# Tuning a minibinder against a bacterial PEP-utilising enzyme mobile domain

Our target is a bacterial PEP-utilising enzyme mobile domain-containing protein.

Target sequence: MGKFFGAPPPPSDEPGVLRGAAGSAGSVRGVARVVRSLADAQRLQPGEILVTETTAPAWTPLFASAAAVVTDTGGVLSHCAVVAREYMIPAVVGTAMATAVIPDGATIEVDGAAGVVRILAD

Starting minibinder: PFRIEKLSPKFRKRFMRLLRIYFYIASLIEKFAEEDEDNEEIAEYLLDYLLYIFERLAAYIFKNQ

Structure prediction before any mutation:
């Protein structure tokens, strides 16, 4: 039952690692698609990971094809976190800087339970 | 919820076309909202109806595959 068997890990200084809140459990590796507007949303291909500032109800249809979601803002009760749990895909929310740091098209790993996103070098 | 991997390839293609249409229309509504602050409330109303219509059409696709 205990989620913590020790202190939570400190914020990472490690290059290519972002931390946020555990929005929705699960782990997946995929191509990041940094989406900044509804006009831009069509760029997300099935199985890609949606990386955006925030989500709202109008963004819900993207969750049909996204492999995971990463947001700059929001917490565990945000629209993104609630919808990601409903669609059973991993999500890390409230990273502050995901849209600024994650290169569009980069391969990333999303660990929704740990609240960690890793930018992978390939 | 409407997960694309639950669809056969034929119906997946149809759903993806519906999704592209949805976001095209949503982007026009977003542009409308950006043109004038007075349009923002109307745009929110339009987006709510657009989402409602999308969900009904998606449900039809998922039910009838």
């Amino acid at each position: 039952m205990g989620k913590f068997f020790g202190a939570p890990p400190p914020p990472s200084d490690e290059p290519g690692v972002l931390r946020g809140a555990a929005g929705s459990a699960g782990s997946v590796r995929g191509v990041a698609r940094v989406v900044r507007s509804l006009a831009d949303a069509q760029r997300l291909q099935p199985g890609e990971i949606l990386v955006t500032e925030t989500t709202a109800p109008a963004w819900t249809p993207l969750f049909a094809s996204a492999a995971a979601v990463v947001t700059d803002t929001g917490g565990v009760l945000s629209h993104c976190a609630v919808v990601a749990r409903e669609y059973m895909i991993p999500a890390v929310v409230g990273t502050a800087m995901a849209t600024a740091v994650i290169p569009d098209g980069a391969t990333i790993e999303v660990d929704g339970a740990a609240g960690v996103v890793r930018i992978l070098a390939d | 919820p409407f997960r694309i991997e639950k669809l056969s390839p034929k119906f997946r293609k149809r759903f993806m076309r519906l999704l592209r249409i949805y976001f095209y229309i949503a982007s026009l509504i977003e542009k409308f909202a950006e043109e004038d602050e007075d349009n923002e409330e109307i745009a929110e109303y339009l987006l709510d109806y657009l989402l409602y219509i999308f969900e009904r059409l998606a449900a039809y696709i998922f039910k009838n595959q």

Every structure and binding effect you will meet here was computed, not measured.

## Trial 1: R3L/R20Y

We began with two of the binder's arginines. Arg3, in the N-terminal loop, hydrogen-bonded to the target's backbone at Phe63, Ala64 and Ala66 and lay against Ala64 and Tyr87. Arg20, in helix 1, grazed the target's Gln42.

The variant was predicted to bind far more weakly. Tyr20 settled against Gln42 and Leu3 kept the packing, but leucine's side chain cannot donate hydrogen bonds. Losing those was the likeliest cause, though neither change was tried alone. The starting design remained the incumbent, our best so far.

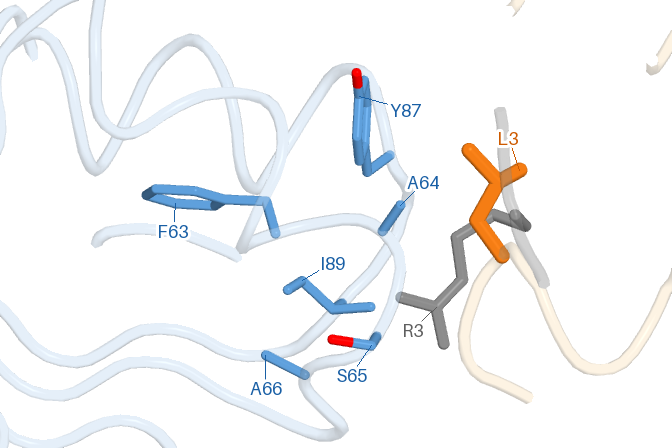
R3L near the target's Phe63, Ala64, Ala66 and Tyr87, with the old side chain gray, the new one orange and target residues blue. Here and below, any dashes link polar atoms that lie close in one sampled model; a bond that most other predictions lack is treated as absent in the text.

## Trial 2: L19M

Further along the binder, Leu19 in helix 1 rested on the target's Pro61.

Predicted affinity increased with methionine, and this became the incumbent. Met19 reached Leu62 as well as Pro61, while the binder's Arg20 gained packing and a hydrogen bond with the target's Gln42. A longer, more flexible hydrophobic chain probably fitted this nonpolar patch better.

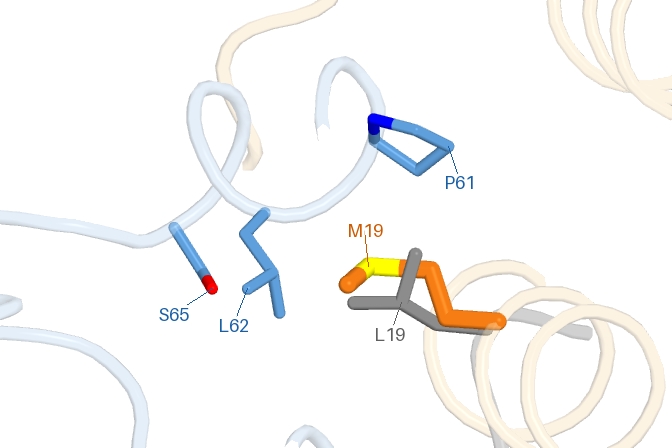
L19M beside the target's Pro61, Leu62 and Ser65.

## Trial 3: F15I/Y22L

Next came two aromatics in helix 1. Phe15 touched the target's Ala64, while Tyr22 leaned on its Pro61 and hydrogen-bonded to its Ala58 backbone.

The pair scored far below the incumbent. The variant could not be placed reliably on the target, so we had no new contacts to read. Losing the rings or the tyrosine hydroxyl could have been responsible.

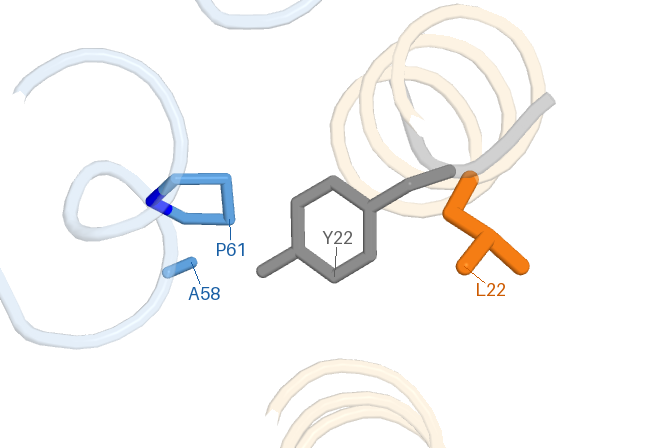
Y22L, overlaid on the incumbent's pose, with the target's Ala58 and Pro61.

## Trial 4: L28K/D36N

What about residues off the interface? Neither Leu28, in helix 1, nor Asp36, in the following loop, consistently touched the target.

This variant was predicted to bind more tightly, and both changes were kept. The new residues also stayed clear of the target, so contacts did not explain the gain. The binder's net charge became more positive, which may have mattered.

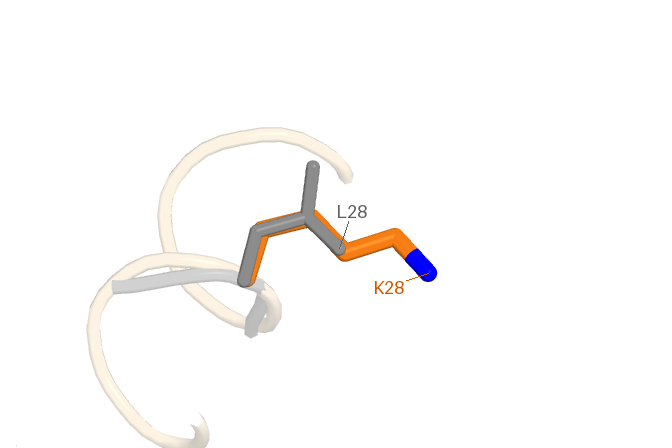
L28K, with no target residue near enough to draw.

## Trial 5: P1H

At the binder's very tip, Pro1 sat against the target's Glu86 and Tyr87.

Histidine left predicted affinity about the same, so proline stayed. His1 met the same partners, suggesting that this contact did not depend on proline's particular shape.

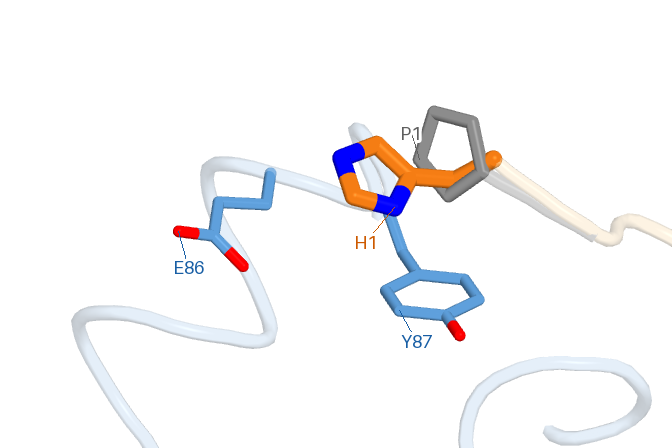
P1H next to the target's Glu86 and Tyr87.

## Trial 6: F2L/L51Y

Here a loop change accompanied one in helix 2. Phe2 only brushed the target's Ala64 and Tyr87, whereas Leu51 nestled against its Pro57 and Pro61.

Together they were expected to hurt badly. Leu2 kept the same faint contacts, but Tyr51 left Pro57 and lay on Thr60 and Pro61. In helix 1, Phe23 picked up the target's Trp59 and Ser27 its Leu38, so new contacts were no guarantee of improvement. The tyrosine may have been a poor fit between the prolines.

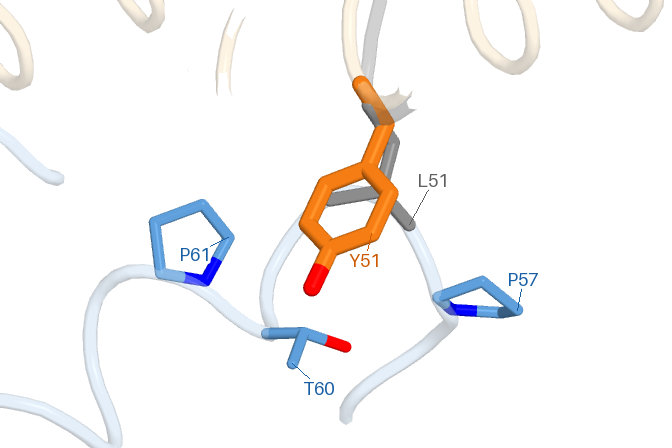
L51Y with the target's Pro57, Thr60 and Pro61.

## Trial 7: E30S/E40A

Now consider two binder glutamates. Glu30, in helix 1, touched the target's Leu38 and hydrogen-bonded to its backbone. Glu40, in helix 2, had no lasting partner on the target.

The variant scored level with the incumbent and was not kept. Ser30 lost the hydrogen bond and only skimmed Leu38, and Ala40 remained out of contact. Apparently that bond was dispensable at this stage, unless the two changes offset each other.

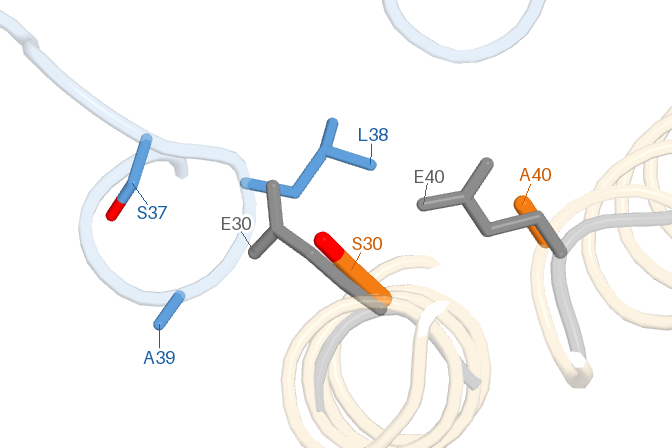
E30S/E40A, with the target's Ser37, Leu38 and Ala39.

## Trial 8: S27G/E34K

Toward the end of helix 1, Ser27 lay against the target's Ala39, and Glu34 made no regular contact.

Predicted affinity increased, and the pair joined the incumbent. Gly27 only grazed Leu38 and Ala39, and Lys34 stayed off the target, but look at their neighbours. The binder's Ala26 regained a contact with Leu38, and its Glu30 added packing against Ser37 and a hydrogen bond to the Ala39 backbone. Removing the serine side chain may have let the helix sit closer, although the charge reversal could also have contributed.

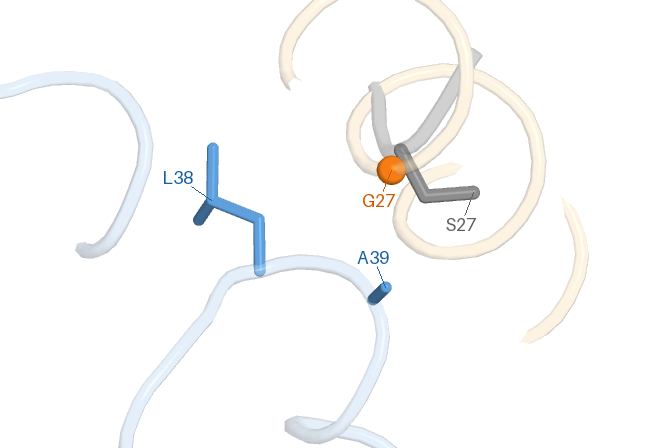
S27G opposite the target's Leu38 and Ala39.

## Trial 9: L51Q/F54K

Back in helix 2, Leu51 covered the target's Pro57 and Pro61, and Phe54 also met Pro61.

With both replaced, the binder was predicted to bind much more weakly, and no trustworthy bound arrangement emerged. Proline rings offer nonpolar surface, so polar glutamine and charged lysine were probably poor partners for them.

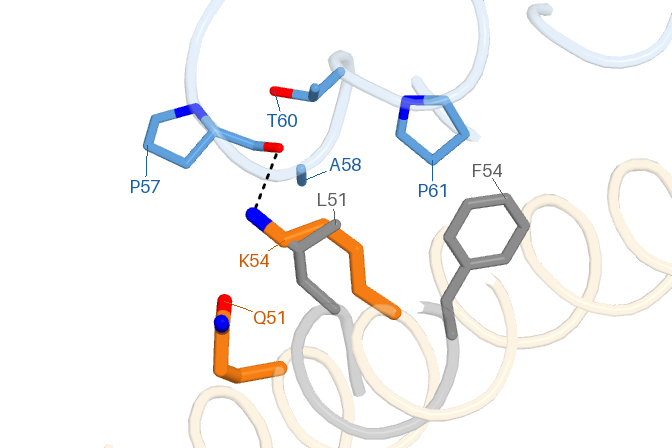
L51Q/F54K with the target's Pro57, Ala58, Thr60 and Pro61.

## Trial 10: F54V

This time Phe54, whose ring lay on the target's Pro61, was changed alone.

Valine scored below the incumbent. It no longer held a contact with the target, and the binder's Met19 also lost the target's Leu62. Being hydrophobic was apparently not enough: the side chain needed the reach to meet Pro61.

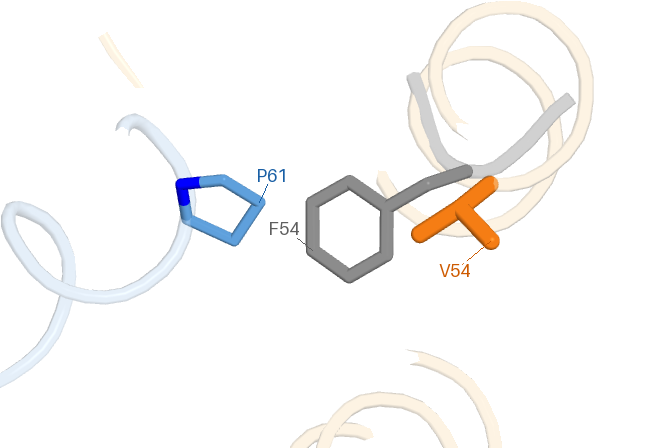
F54V beside the target's Pro61.

## Trial 11: E5D

Glu5, in the binder's N-terminal loop, made only glancing contact with the target's Ala64.

Shortening it to aspartate was expected to make little difference, and the incumbent stood. Asp5 kept the charge and let go of Ala64, so that touch probably contributed little.

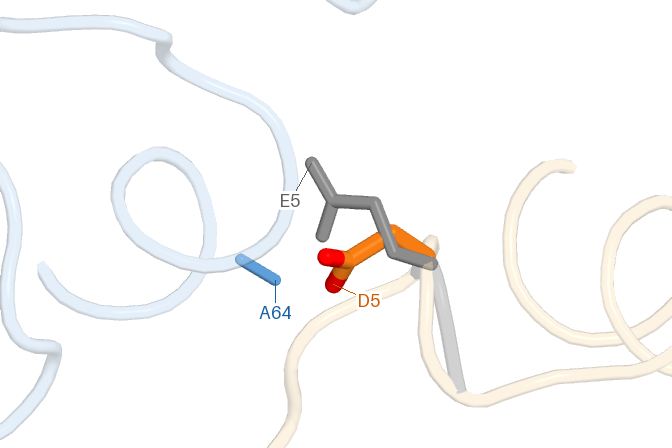
E5D near the target's Ala64.

## Trial 12: Y24D/L51M

Each helix took a change here. Tyr24 brushed the target's Gln42, and Leu51 bridged its Pro57 and Pro61.

Predicted affinity decreased. Asp24 still brushed Gln42, but Met51 traded Pro61 for Ala58, while the binder's Leu47 lost its own contact with Ala58. Methionine may have disturbed the fit of helix 2, though the added negative charge was another candidate.

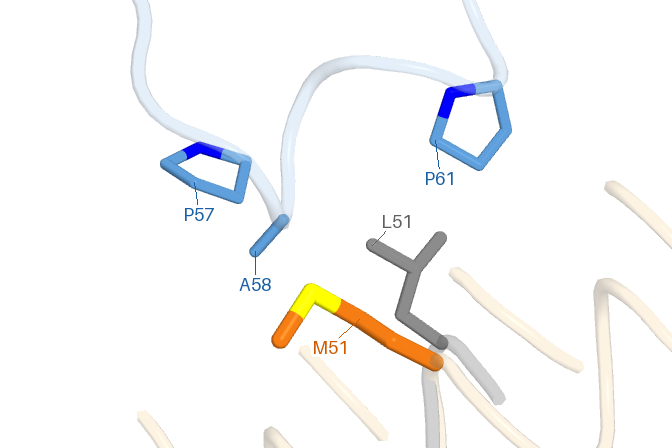
L51M with the target's Pro57, Ala58 and Pro61.

## Trial 13: G27L/L51W

Both of these changes added bulk. Gly27 lay lightly against the target's Leu38 and Ala39, and Leu51 rested on its Pro57 and Pro61.

The result scored far below the incumbent. Leu27 pressed on Ala39, and Trp51, like the earlier tyrosine, exchanged Pro57 for Thr60. The binder's Tyr22 gained packing against Ala58, but its Ala26 lost Leu38, its Glu30 lost Ser37, and its Arg20 lost the hydrogen bond with Gln42. Either large side chain may have nudged the binder out of its seat.

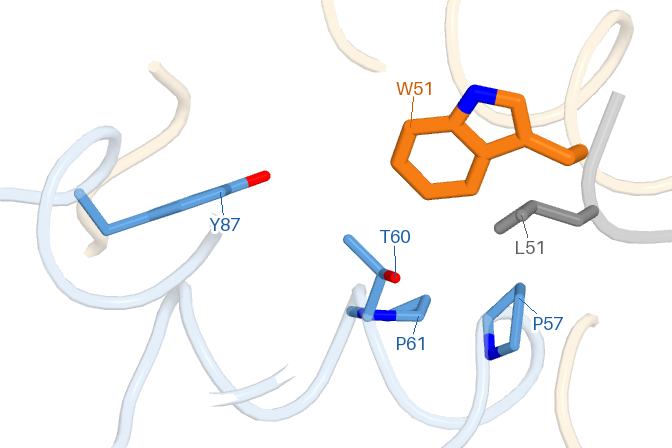
L51W with the target's Pro57, Thr60, Pro61 and Tyr87.

## Trial 14: P1S/E30M

By now Pro1 touched just the target's Tyr87. Glu30 lay against the target's Ser37 and Leu38 and hydrogen-bonded to the backbone of Leu38 and Ala39.

This combination was expected to hurt. Ser1 still met Tyr87, but Met30 kept only the packing on Leu38, and the binder's Leu47 lost that same residue. Methionine could not replace the carboxylate's hydrogen bonds, a plausible cause. Yet serine had been tolerated here, so either Glu30 had grown more important since trial 8, or methionine itself or Ser1 carried the cost.

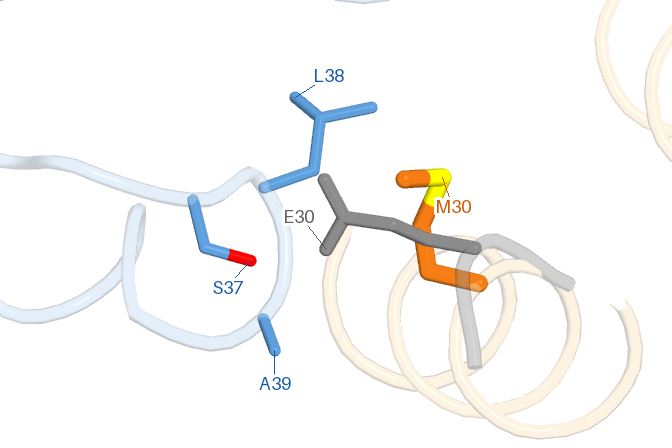
E30M beside the target's Ser37, Leu38 and Ala39.

## Trial 15: M16L

Met16, in helix 1, leaned on Pro46 in a target loop.

Leucine was predicted to bind about as tightly, so methionine stayed. Leu16 preserved the contact, suggesting that either medium-sized hydrophobic side chain could serve.

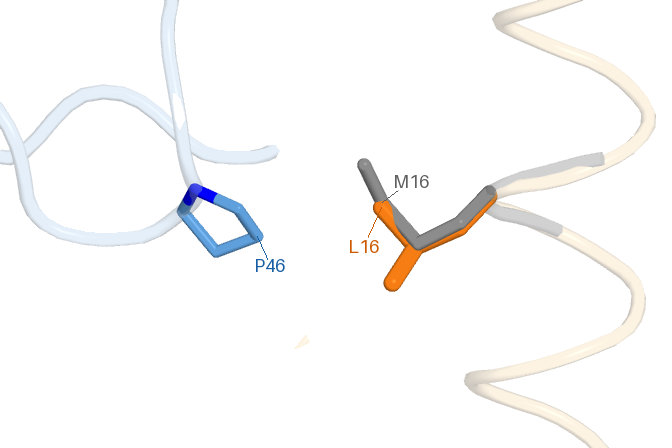
M16L next to the target's Pro46.

## Trial 16: M16V/M19I

Then both of the binder's methionines became beta-branched residues. Met16 had been touching the target's Pro46, and Met19 its Leu62.

Predicted affinity hardly moved, and the incumbent stayed. Val16 only grazed Pro46, and Ile19 skimmed Pro61, Ala64 and Ser65. The binder's Arg20 lost its hydrogen bond with Gln42, and its Phe23 swapped Gln42 for Trp59, while its Tyr22 gained packing against Ala58. Gains and losses may have balanced.

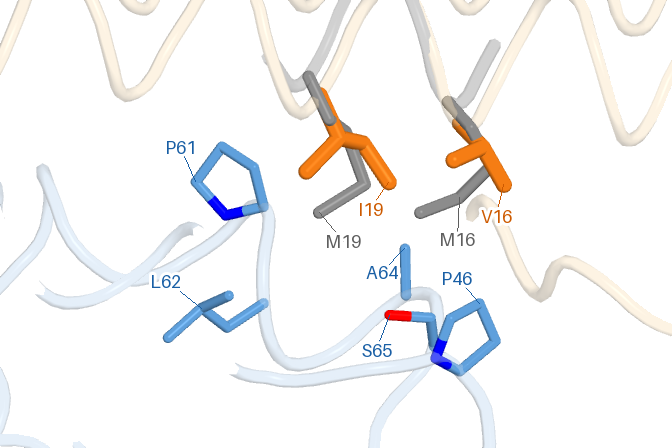
M16V/M19I with the target's Pro46, Pro61, Leu62, Ala64 and Ser65.

## Trial 17: Y22F/F23M

In the middle of helix 1, Tyr22 rested on the target's Pro61 and hydrogen-bonded to its Ala58 backbone. Phe23 sat among the target's Leu38, Ala41, Gln42, Pro61 and Leu62.

Predicted affinity decreased sharply. Phe22 lay against Ala58 and Pro61 but had no hydroxyl for the bond, and Met23 held only Leu38 and Leu62. The binder's Arg20 also lost Gln42, and its Ala26 lost Leu38. Both the missing hydroxyl and the less well filled pocket were plausible causes, and this trial could not separate them.

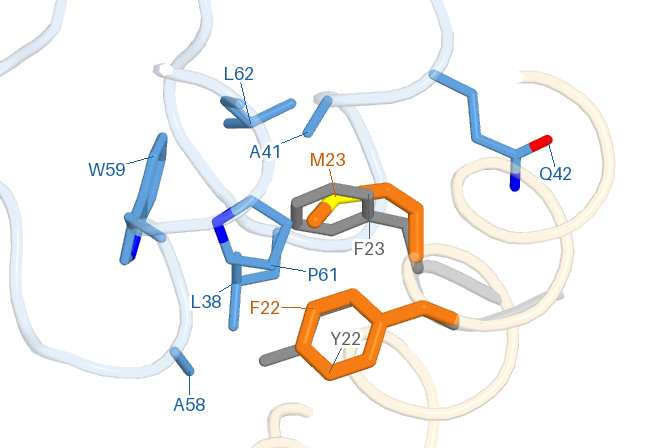
Y22F/F23M among the target's Leu38, Ala41, Gln42, Ala58, Pro61 and Leu62.

## Trial 18: M19V/G27V

Valine went into two helix 1 sites: Met19, which touched the target's Leu62, and Gly27, which skimmed its Leu38 and Ala39.

The variant was predicted to bind more weakly. Val19 fell out of contact, while Val27 pressed against Leu38 and Ala39. The binder's Tyr22 and Leu51 gained packing against Ala58 and Thr60 respectively, but its Ala26 lost Leu38, and its Glu30 lost Ser37 and the hydrogen bond to Leu38. Valine was perhaps too short at 19 and, echoing leucine, too bulky at 27.

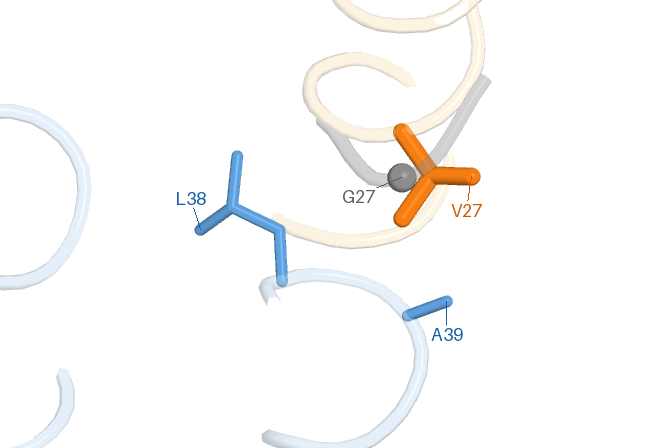
G27V opposite the target's Leu38 and Ala39.

## What the target wants

The best design overall came from trial 8 and carried L19M/S27G/L28K/E34K/D36N. It was predicted to bind far more tightly than the start, with a confidently modelled interface.

Final sequence: PFRIEKLSPKFRKRFMRLMRIYFYIAGKIEKFAKENEDNEEIAEYLLDYLLYIFERLAAYIFKNQ

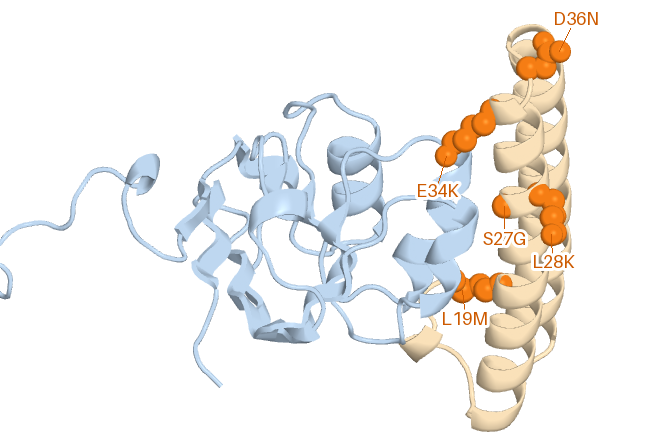
The final complex, with the target pale blue, the binder pale orange and side chains that differ from the start as orange spheres.

So what should you take away? The predictions favor a well-fitted hydrophobic cover over the target's Leu38, Pro57, Pro61 and Leu62. On the binder, that means an aromatic Phe23 in the central pocket, Leu51 across the prolines, Phe54 reaching Pro61, and methionine rather than leucine at 19. Positions 1, 5 and 16 appear more forgiving.

Around that core, the predictions favor side chains that hydrogen-bond to the target's backbone: Arg3 at Phe63 and Ala66, Tyr22 at Ala58 and, less certainly, Glu30 at Leu38 and Ala39. They also lean toward glycine at 27 and a less negative binder surface.

They disfavor large aromatics at 51, polar residues over the prolines, a short side chain at 54, bulk at 27, and removing the hydrogen-bonding groups at 3 and 22. Most of these lessons rest on paired changes, so credit to any one residue remains an inference. The clearest single-change evidence is for methionine at 19 and phenylalanine at 54.